# Side-chain replacements in a minibinder against a DUF4364 protein

The target is a DUF4364 domain-containing protein from Bacillota.

Target sequence: MTGNDYELSLNKLMILFLIEKAGLPLSNTQLSDFLLVSDYTDYFSLQTYIGQMMDARLLKSSKISSHTIYDITDAGCETLEYFKNHIPESIKDDMIIYLKNNKYDIKSKFDVVADYIPEKNGDFYVNCIAKEDNKNLIEINLRVTEKEEALKICDAWESKSHEIYKQLLYSLLQ

Starting binder: GLELAKKILRLMKAAFLLFSGGTTSSYVRQLEEAIENGDYSPEKVEEIKQKFLKQLSQEEKLLVEKVLEEIEKEEKKNQ

Here is the predicted structure of the unmutated complex.
């Protein structure tokens, strides 16, 4: 590591990586907690990086109550994809561990599960769950008469659950 | 061809956003204009690319060159 310019770029990549892996927008305090504890940057430098990344449209901000939160943009995602392999693997591992230890959910926005149980009468009971932020978003139970139908429903739930939820919500809110 | 030139442009834009903190690069603009005008010959793209790389620090240049190699390798594979 030979220059301030390389450390500046690495810190910006780490911010992009941390938000992308968190899977949700992060506050200034959440970004600060990792980067300051790890001694990669200081508070004032971090605010400068965030400002530059906002100006460059690598990040976008919004407000929740009185707090500003930051999310990665499409341009930020593309930049991260080009350069993420230049983040040392040990640093990437540290960021993932930090997110897990601070109860950030780094899974996809939807945690989807489907399974089936054969019943004595020959039917199959299929349970499909989709969660968002560790809360059940939708849970459905389906009874089908064929094993192949149960398997097909379980396979399809992963890709179709979001659409099904939206359609049910739309229909019920009419 | 056109697709390689567009990929190089997107990389140059991403690198510029990452390294410069918002300062405009004339070479990013030059490549964008060249593509819009249909002037994306390998010689023209290479000329602009090398000028862009010269303005980077040595560490930044090495980082971008690694990504350029991957992009160019992938385009040869797709031919």
């Amino acid at each position: 590591m030979t220059g301030n310019d390389y450390e500046l770029s690495l810190n910006k990549l780490m911010i992009l990586f941390l938000i992308e892996k968190a899977g949700l927008p992060l506050s200034n305090t959440q970004l600060s907690d990792f980067l300051l504890v790890s001694d990669y940057t200081d508070y004032f430098s971090l605010q400068t990086y965030i400002g530059q990344m906002m100006d460059a449209r690598l990040l976008k901000s919004s407000k929740i109550s009185s707090h500003t939160i930051y999310d990665i943009t499409d341009a930020g995602c593309e930049t991260l994809e080009y350069f993420k392999n230049h983040i040392p693997e040990s640093i990437k591992d540290d960021m993932i561990i930090y997110l897990k230890n601070n109860k950030y959910d780094i899974k996809s926005k939807f945690d989807v599960v489907a399974d089936y149980i054969p019943e004595k009468n020959g039917d199959f009971y299929v349970n499909c769950i989709a969660k968002e932020d560790n809360k059940n978003l939708i849970e459905i139970n389906l009874r089908v008469t064929e094993k192949e139908e149960a398997l097909k429903i379980c396979d399809a739930w992963e890709s179709k659950s979001h659409e099904i939820y939206k359609q049910l919500l739309y229909s019920l809110l009419q | 061809g056109l697709e390689l030139a567009k990929k190089i442009l997107r990389l140059m834009k991403a690198a510029f956003l990452l390294f410069s903190g918002g300062t405009t690069s004339s070479y990013v603009r030059q490549l964008e204009e060249a593509i819009e005008n249909g002037d994306y010959s390998p010689e023209k793209v290479e000329e602009i690319k090398q000028k862009f790389l010269k303005q980077l620090s040595q560490e930044e240049k090495l980082l971008v060159e690694k990504v350029l190699e991957e992009i160019e390798k992938e385009e040869k594979k797709n031919q």

All structures and outcomes here are computed predictions, not measurements.

## 1. Arg10 and Val64

The first variant has histidine in place of binder Arg10, which packs against target Glu78, and alanine in place of binder Val64, which meets target Phe83. Predicted binding is about the same as for the starting design, which remains the reference.

His10 only brushes target Glu78 and Tyr82, and Ala64 loses its contact. New contacts, including a hydrogen bond from binder Glu70 to target His86, may compensate.

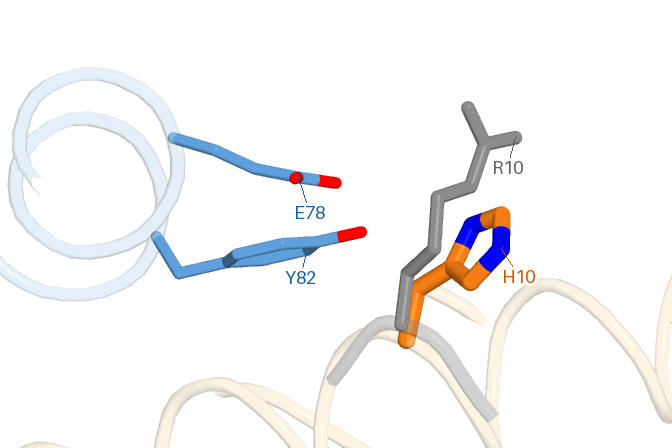
Histidine (orange) in place of binder Arg10 (gray), with target Glu78 and Tyr82 (blue). Each close-up shows one of several predicted models, with close polar atoms joined by dashes; a bond that most other predictions lack is treated as absent in the text.

## 2. Glu59 and Ile71

Next come glutamine in place of Glu59 and leucine in place of Ile71, binder residues touching target Tyr6 and Tyr82 respectively. The variant ranks about level with the reference.

Gln59 keeps its contact while Leu71 does not, suggesting that neither the charge at 59 nor the packing at 71 is essential.

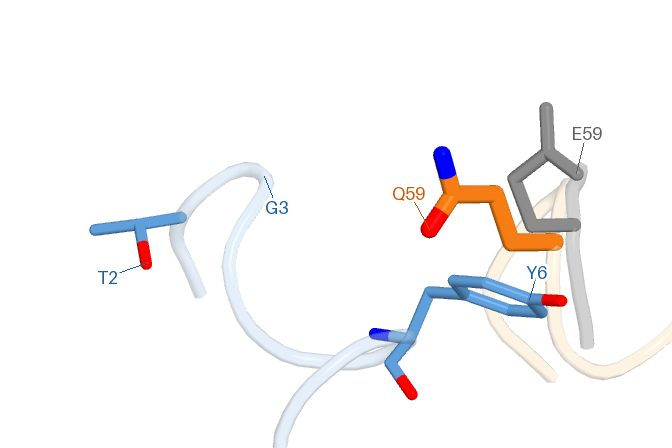
Glutamine in place of binder Glu59, with target Thr2, Gly3 and Tyr6.

## 3. Ala15

Binder Ala15 rests on target Phe83. With leucine in its place, the design is predicted to bind worse.

No reliable complex emerges. A methyl group probably fits against this ring where a longer side chain crowds it.

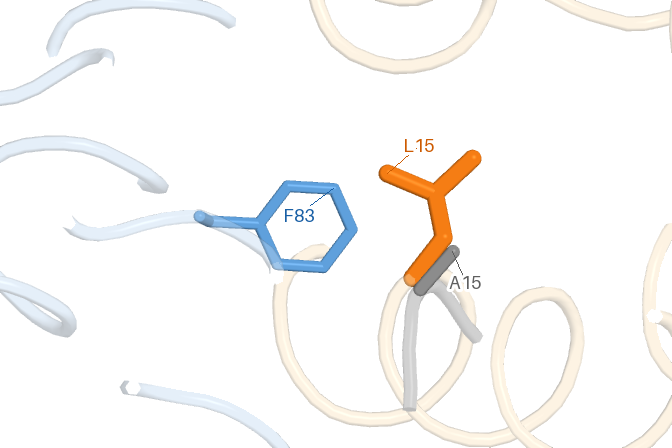
Leucine in place of binder Ala15, with target Phe83.

## 4. Leu11 and Phe19

This binder has tyrosine in place of Leu11, which contacts target Tyr82 and Phe83, and leucine in place of Phe19, which contacts target Ser9. The modelled interaction gets much weaker.

The binder's placement becomes uncertain. Tyrosine may be too bulky beside two aromatic rings, though losing Phe19 could also be responsible.

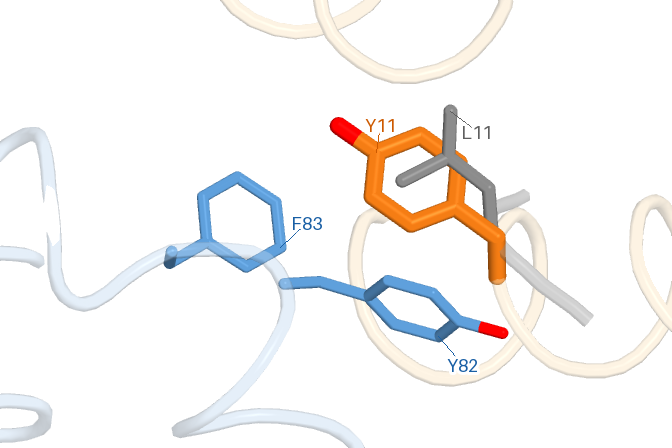
Tyrosine in place of binder Leu11, with target Tyr82 and Phe83.

## 5. Ala14

Tryptophan goes in place of binder Ala14, which lies against target Thr79 and Tyr82. The result is a far poorer predicted binder.

It has no dependable docked position. Alanine likely lets the binder's first helix sit close to the target, leaving no room for an indole ring.

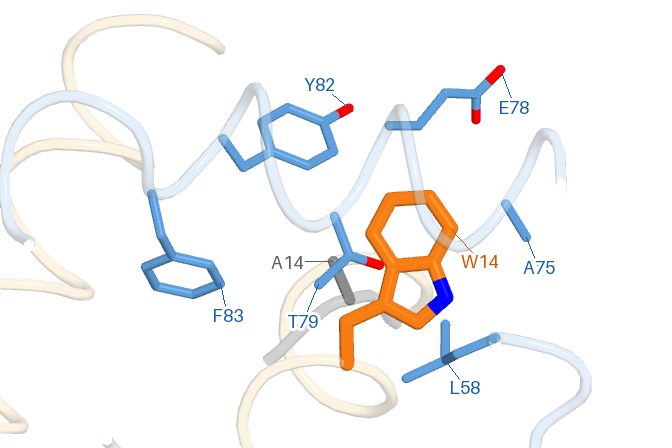
Tryptophan in place of binder Ala14, with target residues including Thr79, Tyr82 and Phe83.

## 6. Ser57 and Lys66

Here the binder takes alanine in place of Ser57, a loop residue grazing target Asp5, and phenylalanine in place of Lys66, which has no consistent target contact. Predicted binding is essentially unchanged.

Ala57 also grazes Asp5, and Phe66 settles against target His86. An extra contact need not bring a gain.

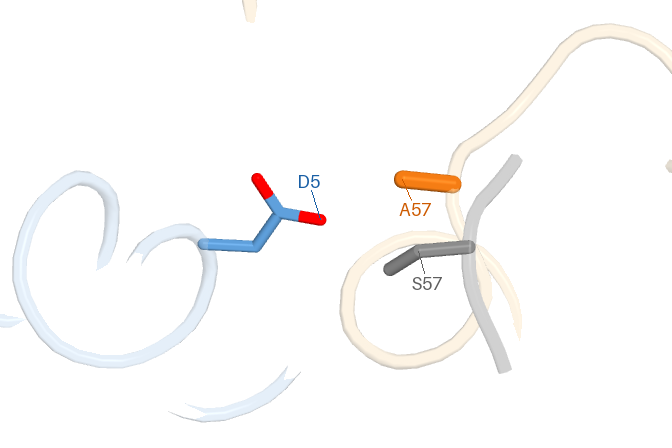
Alanine in place of binder Ser57, with target Asp5.

## 7. Gly21 and Val67

The replacements are histidine in place of binder Gly21, lightly touching target Lys12 and Gln52, and tryptophan in place of binder Val67, packed against target Tyr82 and Phe83. This variant ranks far worse.

Its binding arrangement is unresolved. Tryptophan could overfill valine's space, or the loop may need glycine's flexibility.

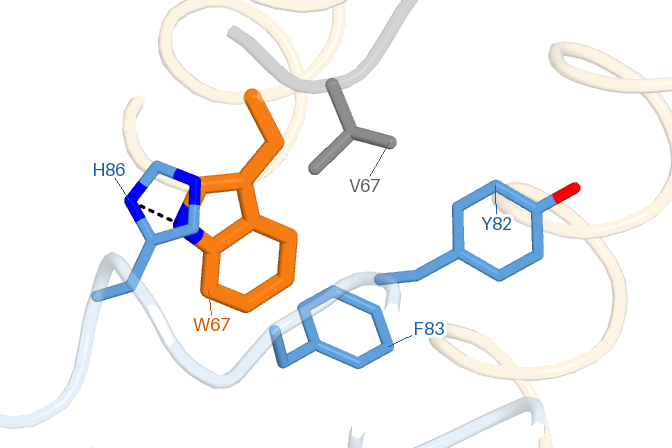
Tryptophan in place of binder Val67, with target Tyr82, Phe83 and His86.

## 8. Leu18 and Val67

Binder Leu18 nestles among target Ser9, Lys12, Leu13 and Phe83, with a backbone hydrogen bond to Lys12. The variant has arginine in its place, plus alanine in place of binder Val67, the neighbour of target Tyr82 and Phe83. Predicted binding is sharply reduced.

No convincing complex forms. Arginine would bring positive charge into a largely nonpolar site beside a lysine, and alanine would cover less of the rings. Either could account for the drop.

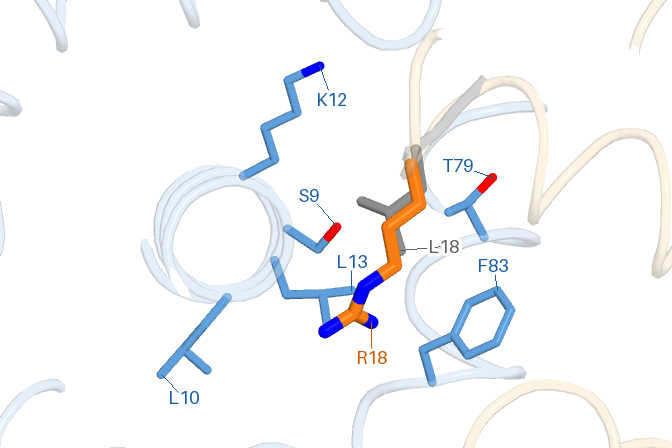
Arginine in place of binder Leu18, overlaid on the reference pose, with target residues including Lys12, Leu13 and Phe83.

## 9. Ser57 and Glu60

Leucine in place of binder Ser57 is paired with methionine in place of binder Glu60. The serine skims target Asp5, and the glutamate holds a like charge near it. The design is predicted to bind much worse.

The prediction cannot place it with confidence. Although a possible repulsion is gone, larger greasy groups may suit the surroundings of an aspartate poorly.

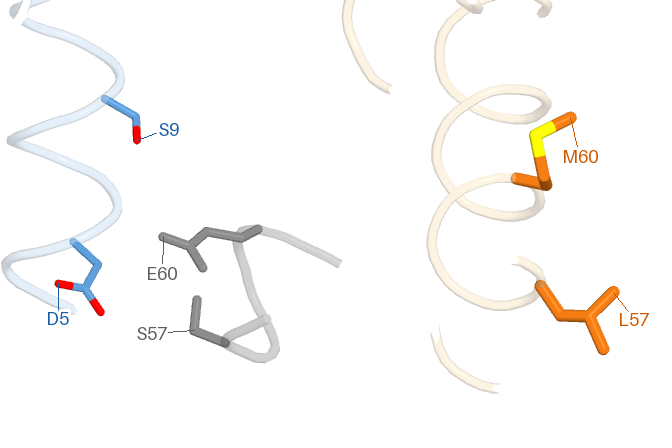
Leucine and methionine in place of binder Ser57 and Glu60, overlaid on the reference pose, with target Asp5 and Ser9.

## 10. Leu11

The only replacement is aspartate in place of binder Leu11, which leans on target Tyr82 and Phe83. The modelled interaction becomes far weaker.

No trustworthy pose remains. Pressing a carboxylate against aromatic rings would strip its water without supplying a compensating charge, a plausible explanation.

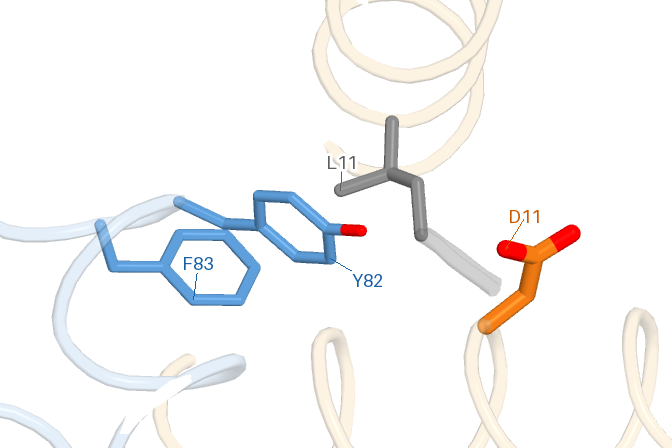
Aspartate in place of binder Leu11, with target Tyr82 and Phe83.

## 11. Arg10 and Leu17

This variant carries tyrosine in place of binder Arg10, next to target Glu78, and phenylalanine in place of binder Leu17, which touches target Ala56 and Leu58. It is a poorer predicted binder.

With the docking uncertain, the cause is unclear. Phenylalanine may be too broad and rigid for this spot, but the tyrosine could contribute.

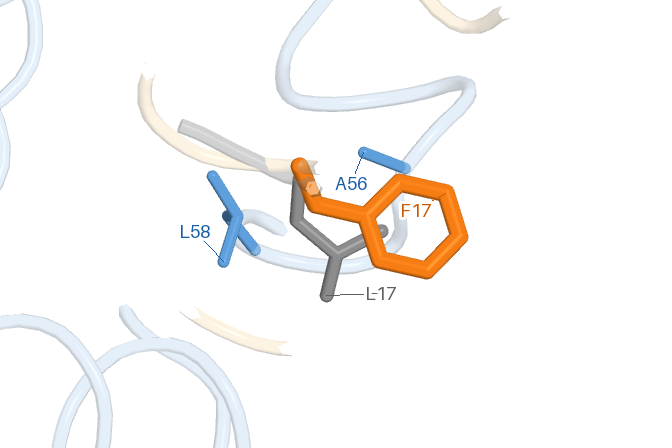
Phenylalanine in place of binder Leu17, overlaid on the reference pose, with target Ala56 and Leu58.

## 12. Leu11 and Leu17

Now the binder has valine in place of Leu11, on target Tyr82 and Phe83, and glutamine in place of Leu17, on target Ala56 and Leu58. Predicted binding is improved, and this becomes the reference.

Val11 keeps only the Tyr82 contact. Gln17 retains both of leucine's partners and adds a hydrogen bond to the backbone of target Ala56. That bond is an appealing explanation, but the smaller, still nonpolar valine may also help.

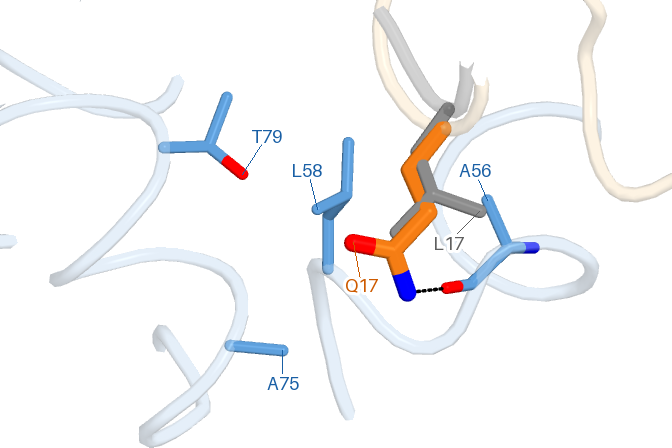
Glutamine in place of binder Leu17, with target Ala56, Leu58, Ala75 and Thr79.

## 13. Gly22

Lysine goes in place of Gly22, a binder loop residue in light contact with target Gln52, Asp55 and Ala56. The variant ranks better and takes over as the reference.

Lys22 itself only brushes Ala56. However, binder Thr23 now packs against target Ala56 and Arg57, while binder Gln17 stops packing against Ala56. The benefit may come from a repositioned loop, since no salt bridge to target Asp55 appears.

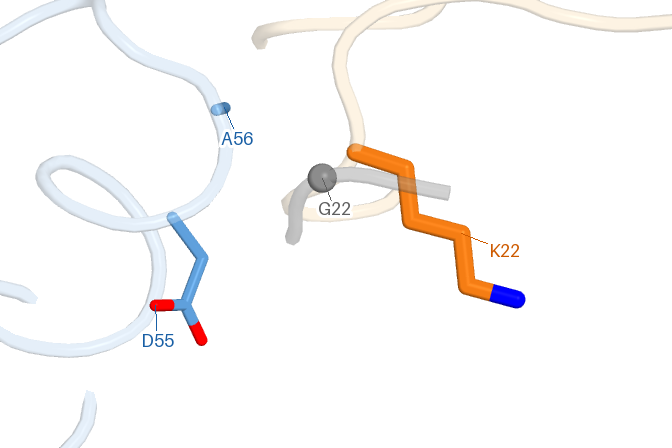
Lysine in place of binder Gly22, with target Asp55 and Ala56.

## 14. Glu60 and Leu63

The pair here is glutamine in place of binder Glu60, near the like-charged target Asp5, and methionine in place of binder Leu63, against target Phe83 and His86. The modelled interaction gets stronger, so both are carried forward.

Gln60 just touches Asp5, and Met63 spans target Ser9 and His86. Glutamine probably relieves repulsion while staying polar, unlike the methionine in variant 9. Flexible Met63 may also fit better, and the two effects cannot be separated.

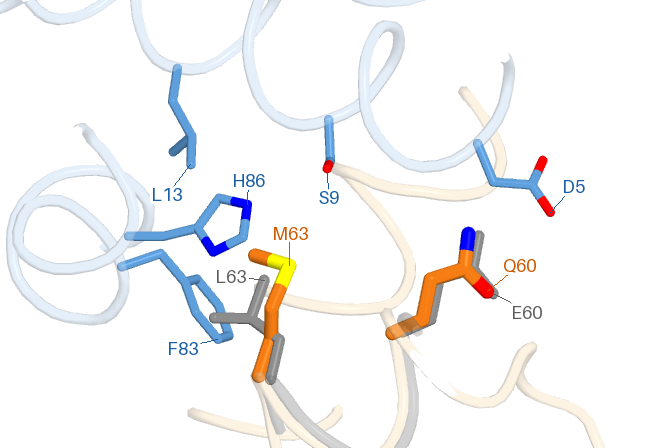
Glutamine and methionine in place of binder Glu60 and Leu63, with target residues including Asp5, Ser9 and His86.

## 15. Arg10 and Ser26

Binder Arg10 now contacts target Glu78 and Tyr82, while binder Ser26 has no lasting target partner. With histidine in place of Arg10 and glutamate in place of Ser26, predicted binding hardly moves, and the reference stays.

His10 keeps only Tyr82, and Glu26 gains no partner. As in variant 1, close contact with target Glu78 seems dispensable.

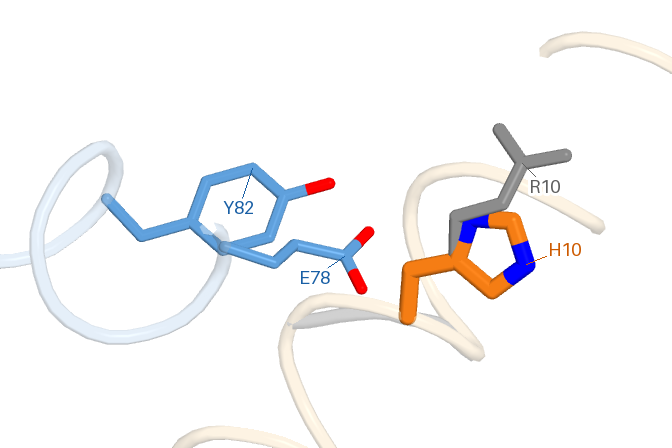
Histidine in place of binder Arg10, with target Glu78 and Tyr82.

## 16. Lys51

Alanine goes in place of Lys51, in the binder's third helix and without a regular target contact. The two designs rank about equally.

Ala51 makes no contact either, as fits a position outside the interface.

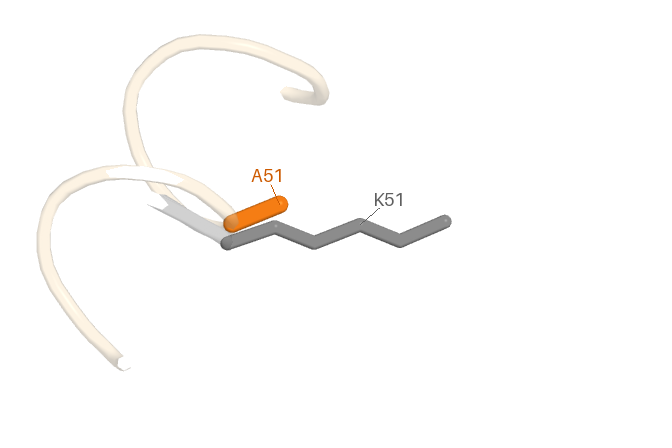
Alanine in place of binder Lys51, with no target residue near enough to draw.

## 17. Ala15

With glutamate in place of binder Ala15, which sits against target Phe83, predicted binding is reduced.

Glu15 still touches the ring, but binder Leu18 loses it, and binder Phe19 picks up target Asp5 and Leu8. Since uncharged leucine also ranked worse here, size is the likely common problem.

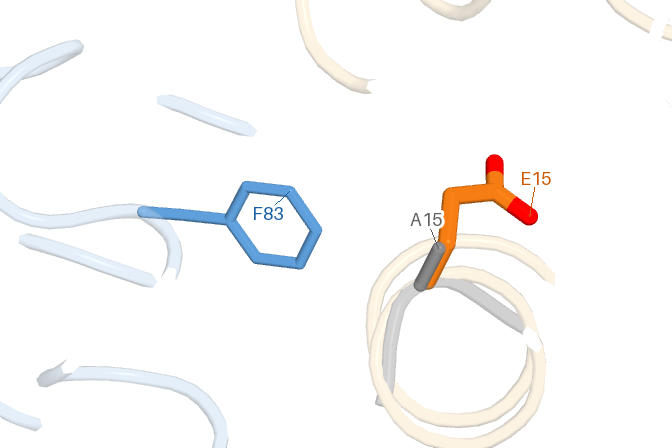
Glutamate in place of binder Ala15, with target Phe83.

## 18. Ala15 and Ser57

This variant has phenylalanine in place of binder Ala15, on target Phe83, and tyrosine in place of binder Ser57, just reaching target Asp5. It is predicted to bind far worse.

Both new rings pack against those partners, but binder Leu18 and Val64 lose Phe83. Phe15 may wedge the surfaces apart, though Tyr57 could add to the damage.

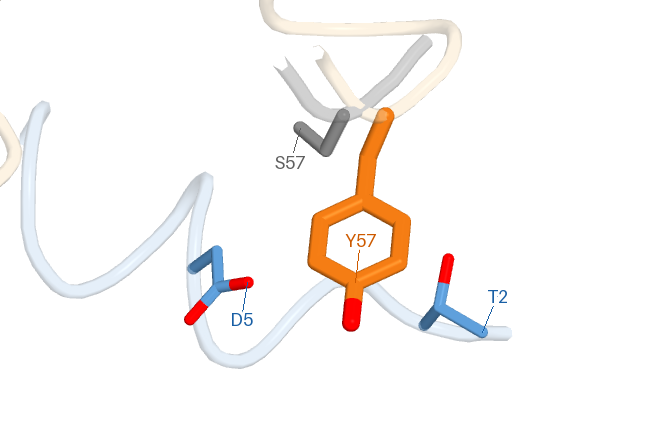
Tyrosine in place of binder Ser57, with target Thr2 and Asp5.

## What the predictions favor

The best design is variant 14, with Val11, Gln17, Lys22, Gln60 and Met63. It is predicted to bind far better than the start, through a confidently modelled interface.

Final binder: GLELAKKILRVMKAAFQLFSGKTTSSYVRQLEEAIENGDYSPEKVEEIKQKFLKQLSQEQKLMVEKVLEEIEKEEKKNQ

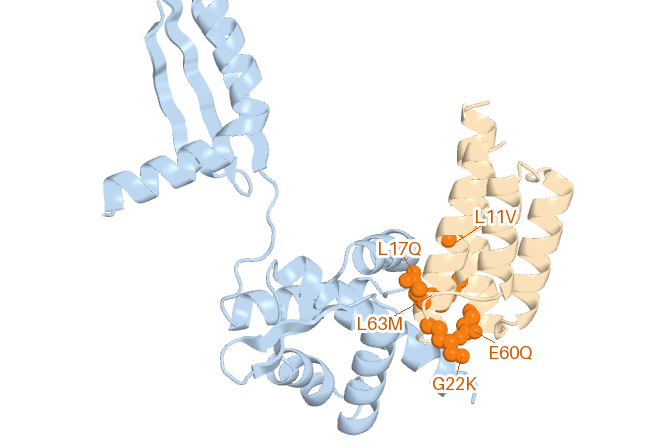
The final complex, with the target pale blue, the binder pale orange and side chains differing from the start as orange spheres.

The predictions favor compact, nonpolar packing around target Thr79, Tyr82 and Phe83. On the binder, that means alanine at 14 and 15, an aliphatic residue at 11 and valine at 67. Binder Leu18 also reaches target Lys12 and Leu13 and appears worth keeping, although it and Val67 were only changed in pairs.

Around that patch, the favored binder has glutamine at 17 to hydrogen-bond with the backbone of target Ala56, and lysine at 22, with neighbouring Thr23 against the target. It also has neutral, polar glutamine at 60 near target Asp5, and methionine at 63 between target Ser9 and His86.

The clearest things to avoid in the binder are bulk at 14 or 15 and negative charge at 11. Paired replacements also caution against aromatics at 11, 17 and 67, arginine at 18 and large residues at 57.